Biochemist: The target is a DJ-1/PfpI domain-containing protein from unclassified Candidatus Micrarchaeota.

Target sequence: MAGVAGMKKVLFVIAPTDYQDIELAEPMAKIAKAGCEIVVASTRAGTARGVFGGSVQAQALPKSSEGFDAVVFIGGGGVEEHLLYCNASVLALTKDFASKGKLVAAICIGPRILAKAGVVQGKRVAAFPDEETIEMLRSAGANYTGAPVERDGRIITADGPSSARAFGRAISEAI

Starting binder sequence: DEARREFLKELRELYKKFRDRFREARERGDYKALKEILEEMLKEVKKILEKYKNHNKFPEGKAENLISEIKVEIEYAEEKQ

A model of the two together, with the target as the first chain:
Amino acid sequence: MAGVAGMKKVLFVIAPTDYQDIELAEPMAKIAKAGCEIVVASTRAGTARGVFGGSVQAQALPKSSEGFDAVVFIGGGGVEEHLLYCNASVLALTKDFASKGKLVAAICIGPRILAKAGVVQGKRVAAFPDEETIEMLRSAGANYTGAPVERDGRIITADGPSSARAFGRAISEAI
Amino acid sequence: DEARREFLKELRELYKKFRDRFREARERGDYKALKEILEEMLKEVKKILEKYKNHNKFPEGKAENLISEIKVEIEYAEEKQ
Repeated sequence: MAGVAGMKKVLFVIAPTDYQDIELAEPMAKIAKAGCEIVVASTRAGTARGVFGGSVQAQALPKSSEGFDAVVFIGGGGVEEHLLYCNASVLALTKDFASKGKLVAAICIGPRILAKAGVVQGKRVAAFPDEETIEMLRSAGANYTGAPVERDGRIITADGPSSARAFGRAISEAI
Repeated sequence: DEARREFLKELRELYKKFRDRFREARERGDYKALKEILEEMLKEVKKILEKYKNHNKFPEGKAENLISEIKVEIEYAEEKQ
């Protein structure tokens, strides 16, 4: 089990504060159980804090997708609070994963990042069902479906913490 | 406007009120305490929603979304007990 299968590496990107606790914990558990290496990064290195009291050590964002097989953008109010979808490094990283055909996943309001990075044109997507998120996705040419989880090619999206387990399962199956 | 700003301020203050308690419960693995703290926060959010629900143009959707999110957190904490 450890041999060849231990080569997959998944990057989780969270806000430095107010990331969604379940949206991080559940997919991370699925991916770790699948034998993948996990890196958690944020726009600020150090201890990141969840809305509901979780914490995790985050490194600074990597400069590129090199060495990673997937990126997973976690939601929570911190995505909006820290304007992750307006951050040039976050957007450039997203584009790099997508341009290399690597898996790009986002949950809750995390899909705002995919919209602003321009990687969801023509794709079926799920997201948190607020008006601002839906408008961003549609303006980016995405097909917002209202489903709890969507998988369209190398893009996996989900609508929030109630779907976190299914989201993690979809990611583990697609890696 | 002013009612919308005050509503959002109350939600922010509520988050601050509960933040350390959530962290402390999680650090000791006390999911029973975490559930009870979440239930307390849920009651507070419902009070805030009730206070503002009859004001024109207040963003009731944010409170309703937070209520739904807290309920999911309660279910998750219950499963972990």

Structural biologist: Every structure and binding effect here is predicted by computation, and none is measured.

Biochemist: Take V to H at position 72 of the binder. Is that design better, worse or a tie?

Structural biologist: Worse, by prediction. V72, in the binder's third helix, rests against the target's loop residues P161 and S162. Histidine keeps those contacts and adds a hydrogen bond to the P161 backbone. I infer that a compact, nonpolar side chain suits this spot, and that the new bond doesn't pay for the extra bulk and polarity. Valine stays.

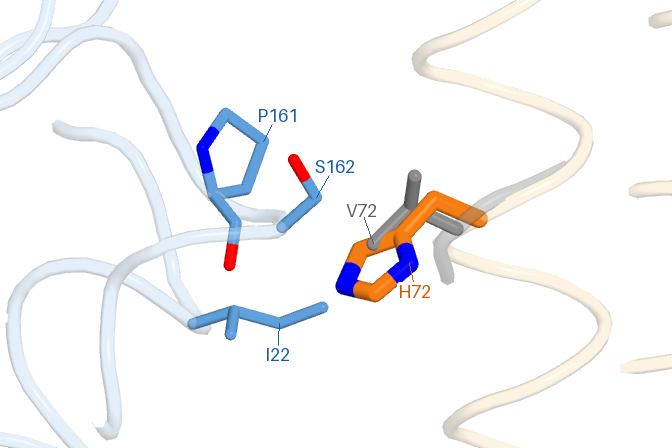
V to H at position 72 beside target I22, P161 and S162, with the old side chain gray, the new one orange and the target's residues blue. Here and below, any dashes link polar atoms that lie close in one sampled model; the text follows the consensus of the predictions, so the two can differ.

Biochemist: How does E to M at position 64 affect recognition of the target?

Structural biologist: Predicted recognition looks essentially the same. This third-helix position makes no lasting target contact with either side chain, which probably explains why removing its charge matters so little. The starting binder remains the best design so far.

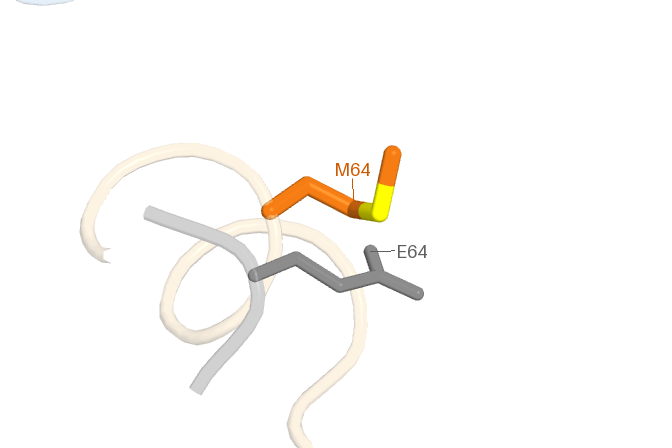
E to M at position 64, with no target residue near enough to draw.

Biochemist: Now L to M at position 8, V to H at position 72 and Y to V at position 76. Stronger or weaker binding?

Structural biologist: Far weaker in the prediction, with no reliable bound arrangement. The binder's L8, in the first helix, has no consistent target contact. Its Y76, in the third, lies against the target's I22, E26 and R165 and hydrogen-bonds to E26. Valine would lack that reach, and H72 is already unfavorable alone, but I can't divide the blame. None is kept.

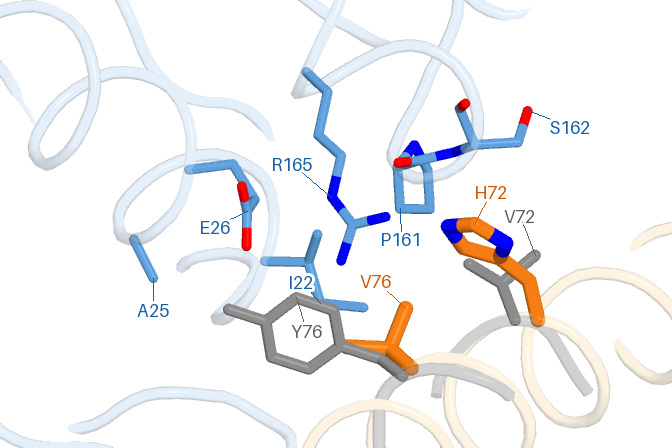
V to H at position 72 and Y to V at position 76, overlaid on the earlier design's pose, with target I22, A25, E26, P161, S162 and R165.

Biochemist: Should Y to M at position 76, on its own, count as a gain of binding?

Structural biologist: No, it is predicted to lose binding. Methionine still touches the target's I22, E26 and R165, but the hydrogen bond to E26 disappears, and nearby packing shifts. That suggests this partly charged patch prefers a side chain with a polar tip as well as a surface to pack with. Tyrosine stays.

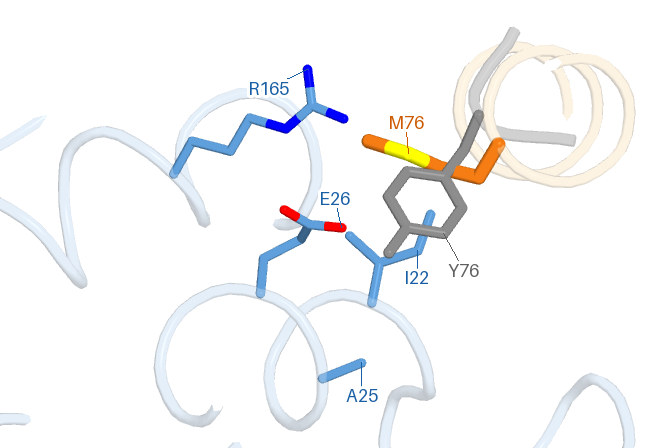
Y to M at position 76, with target I22, A25, E26 and R165.

Biochemist: How would you tag L to Q at position 66, E to Q at position 69 and I to S at position 70: better, worse or tie?

Structural biologist: Far worse, as computed, and the binder's placement becomes uncertain. All three sit in its third helix. Beforehand, E69 and I70 touch the target's F52, E69 hydrogen-bonds to the target's Q20, and L66 makes no regular target contact. Making two hydrophobic residues polar could spoil the seat for F52 or the binder's own packing, though no mutation is isolated. All are dropped.

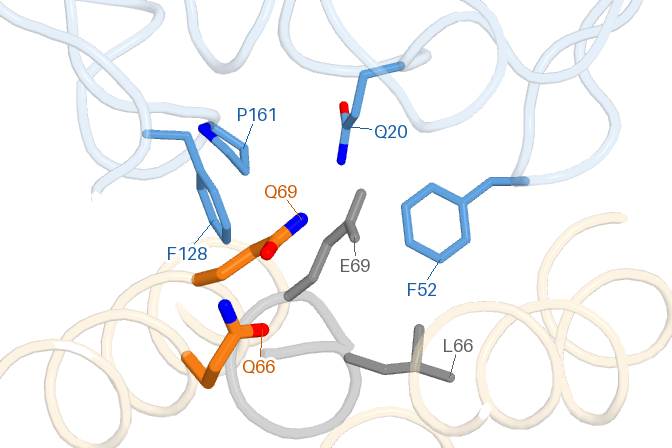
E to Q at position 69 and L to Q at position 66, with target Q20, F52, F128 and P161.

Biochemist: What happens to recognition with R to A at position 23, N to L at position 65 and Y to R at position 76?

Structural biologist: It is predicted to stay about the same. In the binder's first helix, A23 removes a positive charge near the target's R49 and just grazes its G53. In the third, L65 touches the target's F128, as asparagine does. R76 keeps the tyrosine's packing partners and gains a salt bridge to the target's E26 and a hydrogen bond to its P161 backbone, but brings like charge close to its R165. Gains and costs may cancel, and the starting binder stays.

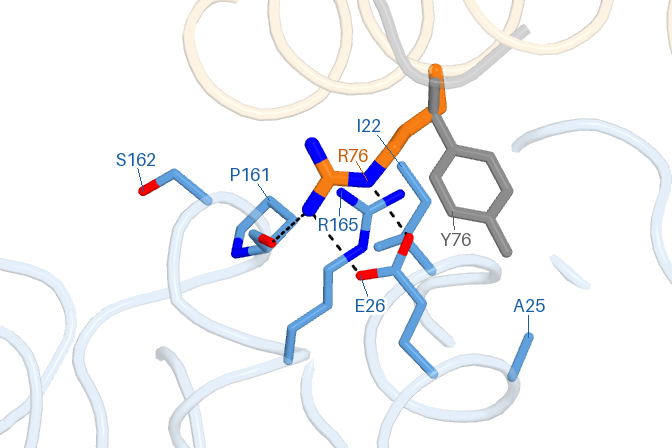
Y to R at position 76, with target I22, A25, E26, P161, S162 and R165.

Biochemist: Stronger or weaker for R to W at position 23, L to V at position 66 and E to R at position 69?

Structural biologist: Much weaker, by prediction, and no trustworthy complex emerges. Tryptophan removes the like charge near the target's R49 but adds considerable bulk. Valine shortens a side chain without consistent target contacts, and arginine reverses the charge beside the target's Q20 and F52. Any of them could be responsible, and none goes forward.

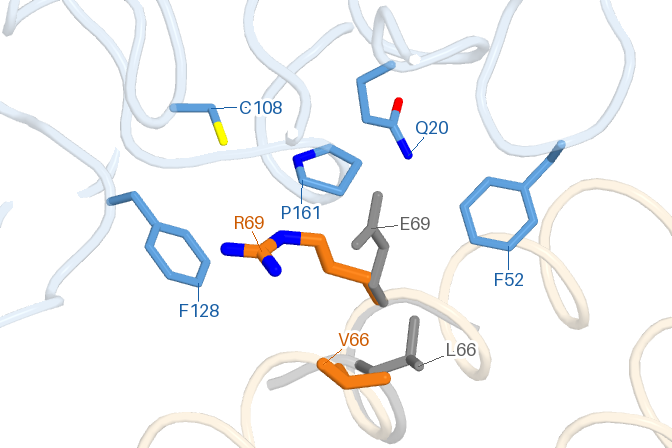
E to R at position 69 and L to V at position 66, overlaid on the earlier design's pose, with target Q20, F52, C108, F128 and P161.

Biochemist: Is there a gain of binding from Y to M at position 15, R to E at position 23 and I to Y at position 70?

Structural biologist: No, the prediction is a large loss. The binder's E23 does form a salt bridge with the target's R49. However, M15 in the first helix only brushes the target's V51, where tyrosine packs properly, and the binder's E69 loses its hydrogen bond to the target's Q20. Y70 still meets the target's F52, though it may crowd it. An attractive charge pair doesn't carry this combination, so it is set aside.

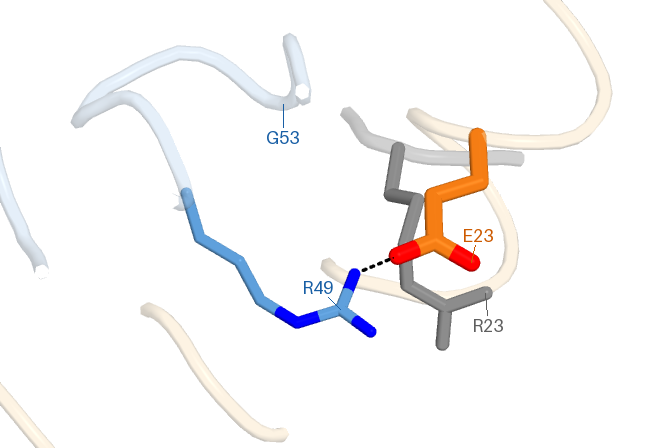
R to E at position 23, with target R49 and G53.

Biochemist: Better, worse or tie for M to I at position 41?

Structural biologist: Far worse in the prediction, with no dependable binding position. M41, in the binder's second helix, has only a glancing contact with the target's F52, so direct contacts don't explain this. Perhaps the branched isoleucine disturbs the helix packing that supports the binding face. Methionine stays.

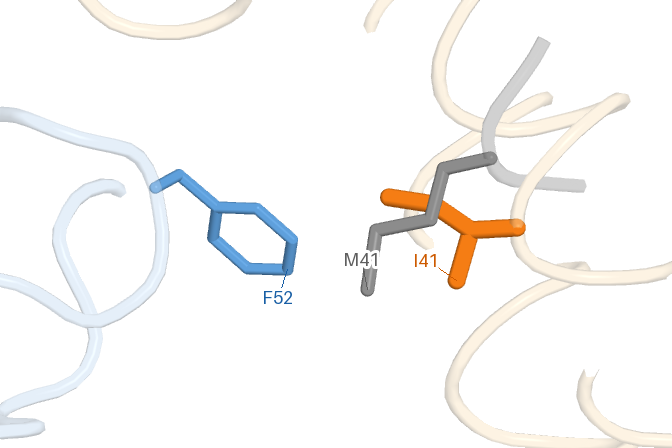
M to I at position 41, with target F52.

Biochemist: Help me understand how recognition responds to Y to I at position 15, R to A at position 23 and E to M at position 64.

Structural biologist: Predicted recognition improves. The binder's A23 settles against the target's G53, and the like charge near its R49 is gone. I15 only skims the target's D18 and V51, and M64 still has no lasting contact. Elsewhere, the binder's R19 gains a salt bridge to the target's D18, and V72 reaches the target's I22.

The first helix plausibly sits more comfortably with smaller side chains, but I can't credit one mutation, and M64 alone is neutral in the starting binder. All three carry forward as the best design so far.

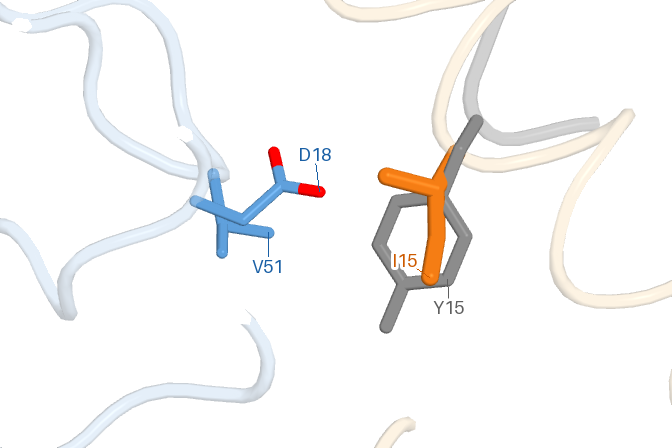
Y to I at position 15, with target D18 and V51.

Biochemist: On that background, is L to F at position 38 stronger or weaker?

Structural biologist: Weaker, as modelled. Both side chains touch the target's F52 from the binder's second helix. With phenylalanine, the binder's M41 packs against F52 while its I70 loses contact. The binder also loses K62's salt bridge to the target's E80 and a hydrogen bond that Y76 now makes to the target's R165. The larger ring seems to displace the third helix, so leucine stays.

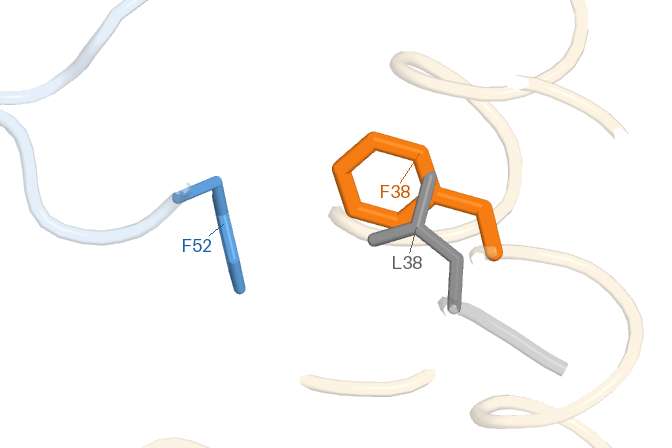
L to F at position 38, with target F52.

Biochemist: Would you call R to V at position 12, K to M at position 62 and V to F at position 72 a gain-of-binding design?

Structural biologist: No, it is expected to lose a great deal of binding. V12, in the first helix, fits against the target's E81, which arginine only grazes. M62, in the third, touches the target's E80 but gives up the salt bridge. F72 keeps valine's partners, the target's I22, P161 and S162. The binder's R26 also loses its hold on the target's D21 and G53. Removing positive charges beside acidic residues may hurt, as may bulk at 72. None is retained.

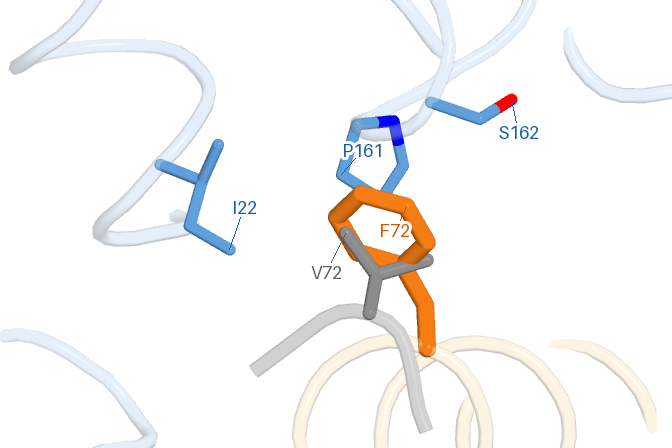
V to F at position 72, with target I22, P161 and S162.

Biochemist: Which tag fits Y to P at position 76: better, worse or tie?

Structural biologist: Far worse, by prediction, and the binder finds no convincing position. Proline can't reproduce the tyrosine's reach across the target's I22, E26 and R165, or its hydrogen bond to R165. It also lacks a backbone amide hydrogen, so it may distort the third helix. Tyrosine stays.

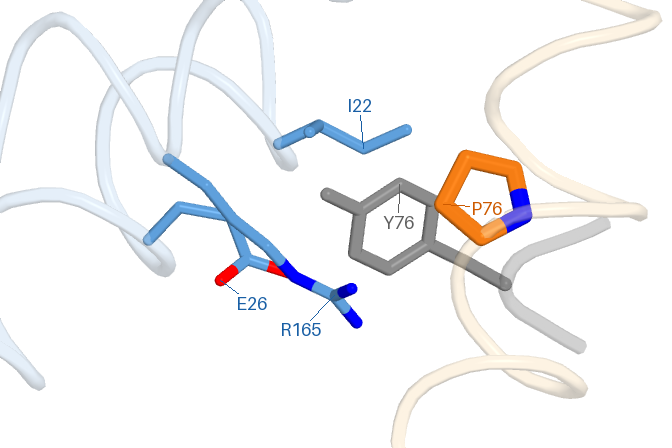
Y to P at position 76, with target I22, E26 and R165.

Biochemist: How well is the target recognised with F to Y at position 22, K to N at position 62 and E to L at position 73?

Structural biologist: Predicted recognition suffers badly. The binder's Y22, in the first helix, still touches the target's F52, and N62 trades the salt bridge with the target's E80 for a hydrogen bond. L73, in the third helix, keeps its packing against the target's I22 and F52 and removes a like charge near its D21, but loses the hydrogen bond to its Q20. The binder's A23 and R26 also leave the target's G53. These losses may outweigh the charge relief, and the design is dropped.

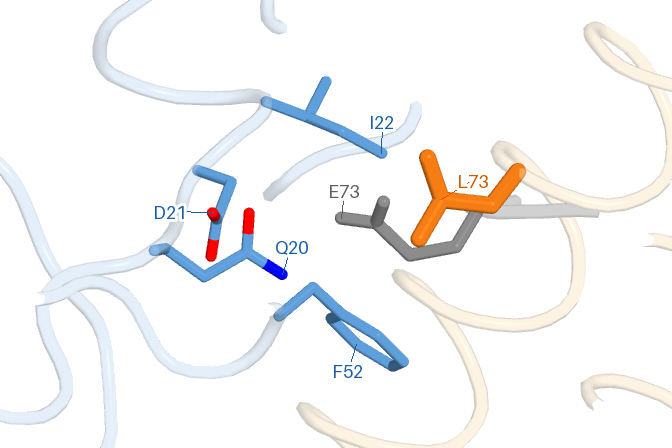
E to L at position 73, with target Q20, D21, I22 and F52.

Biochemist: And N to L at position 65 alone: stronger or weaker?

Structural biologist: Stronger, in the prediction. Asparagine touches the target's F128, while leucine reaches both F128 and I109, so a nonpolar side chain appears to suit that hydrophobic pair. The binder's R19 and D20 also engage the target's R49, D20 through a salt bridge. The gain comes despite losing the binder's R26 salt bridge to the target's D21 and its E69 hydrogen bond to the target's Q20. This mutation also appears in the tied design with A23 and R76, so its benefit may depend on its company. It is kept.

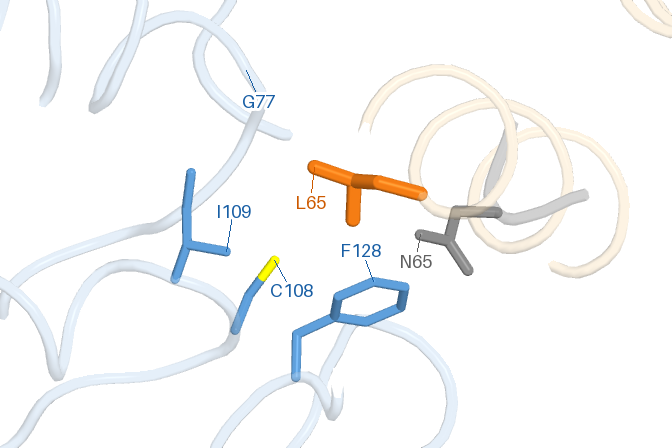
N to L at position 65, with target G77, C108, I109 and F128.

Biochemist: Which design comes out best overall?

Structural biologist: That one, with I15, A23, M64 and L65. It is predicted to bind far better than the starting binder, with a confidently modelled interface.

Final binder sequence: DEARREFLKELRELIKKFRDRFAEARERGDYKALKEILEEMLKEVKKILEKYKNHNKFPEGKAMLLISEIKVEIEYAEEKQ

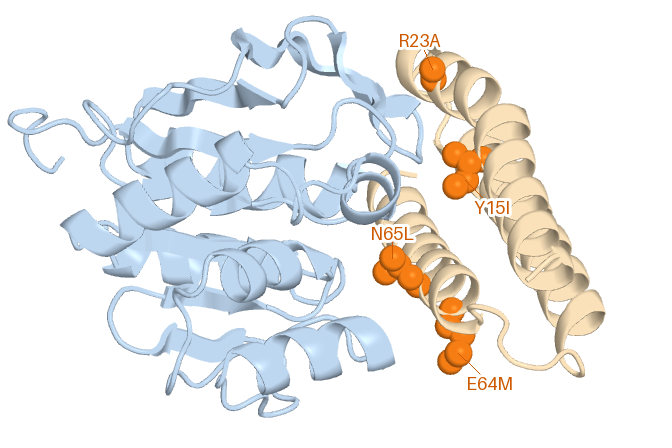
The whole final complex, with the target pale blue, the binder pale orange and the side chains that differ from the start as orange spheres.

Biochemist: What does this target want from a binder?

Structural biologist: The predictions favor a snug surround for the target's F52, supplied by the binder's F22, L38, E69, I70 and E73, with R26 hydrogen-bonding to the F52 backbone. Along the third helix, they favor leucine at 65 for the target's I109 and F128, compact valine at 72 for its I22, P161 and S162, and a long side chain with a polar tip, such as tyrosine, at 76 for its I22, E26 and R165.

In the first helix, the best design has small A23 against the target's G53 and I15 against its V51, though neither is tested alone. Complementary charges complete the interface: the binder's R12, R19, D20, K62 and E79 pair with the target's E81, D18, R49, E80 and R165, respectively.

The predictions argue against extra bulk at binder positions 38 and 72, isoleucine at 41, and methionine or proline at 76. Less certainly, they discourage removing the charge at 62 or replacing E69, I70 or E73, since those mutations appear only in combinations.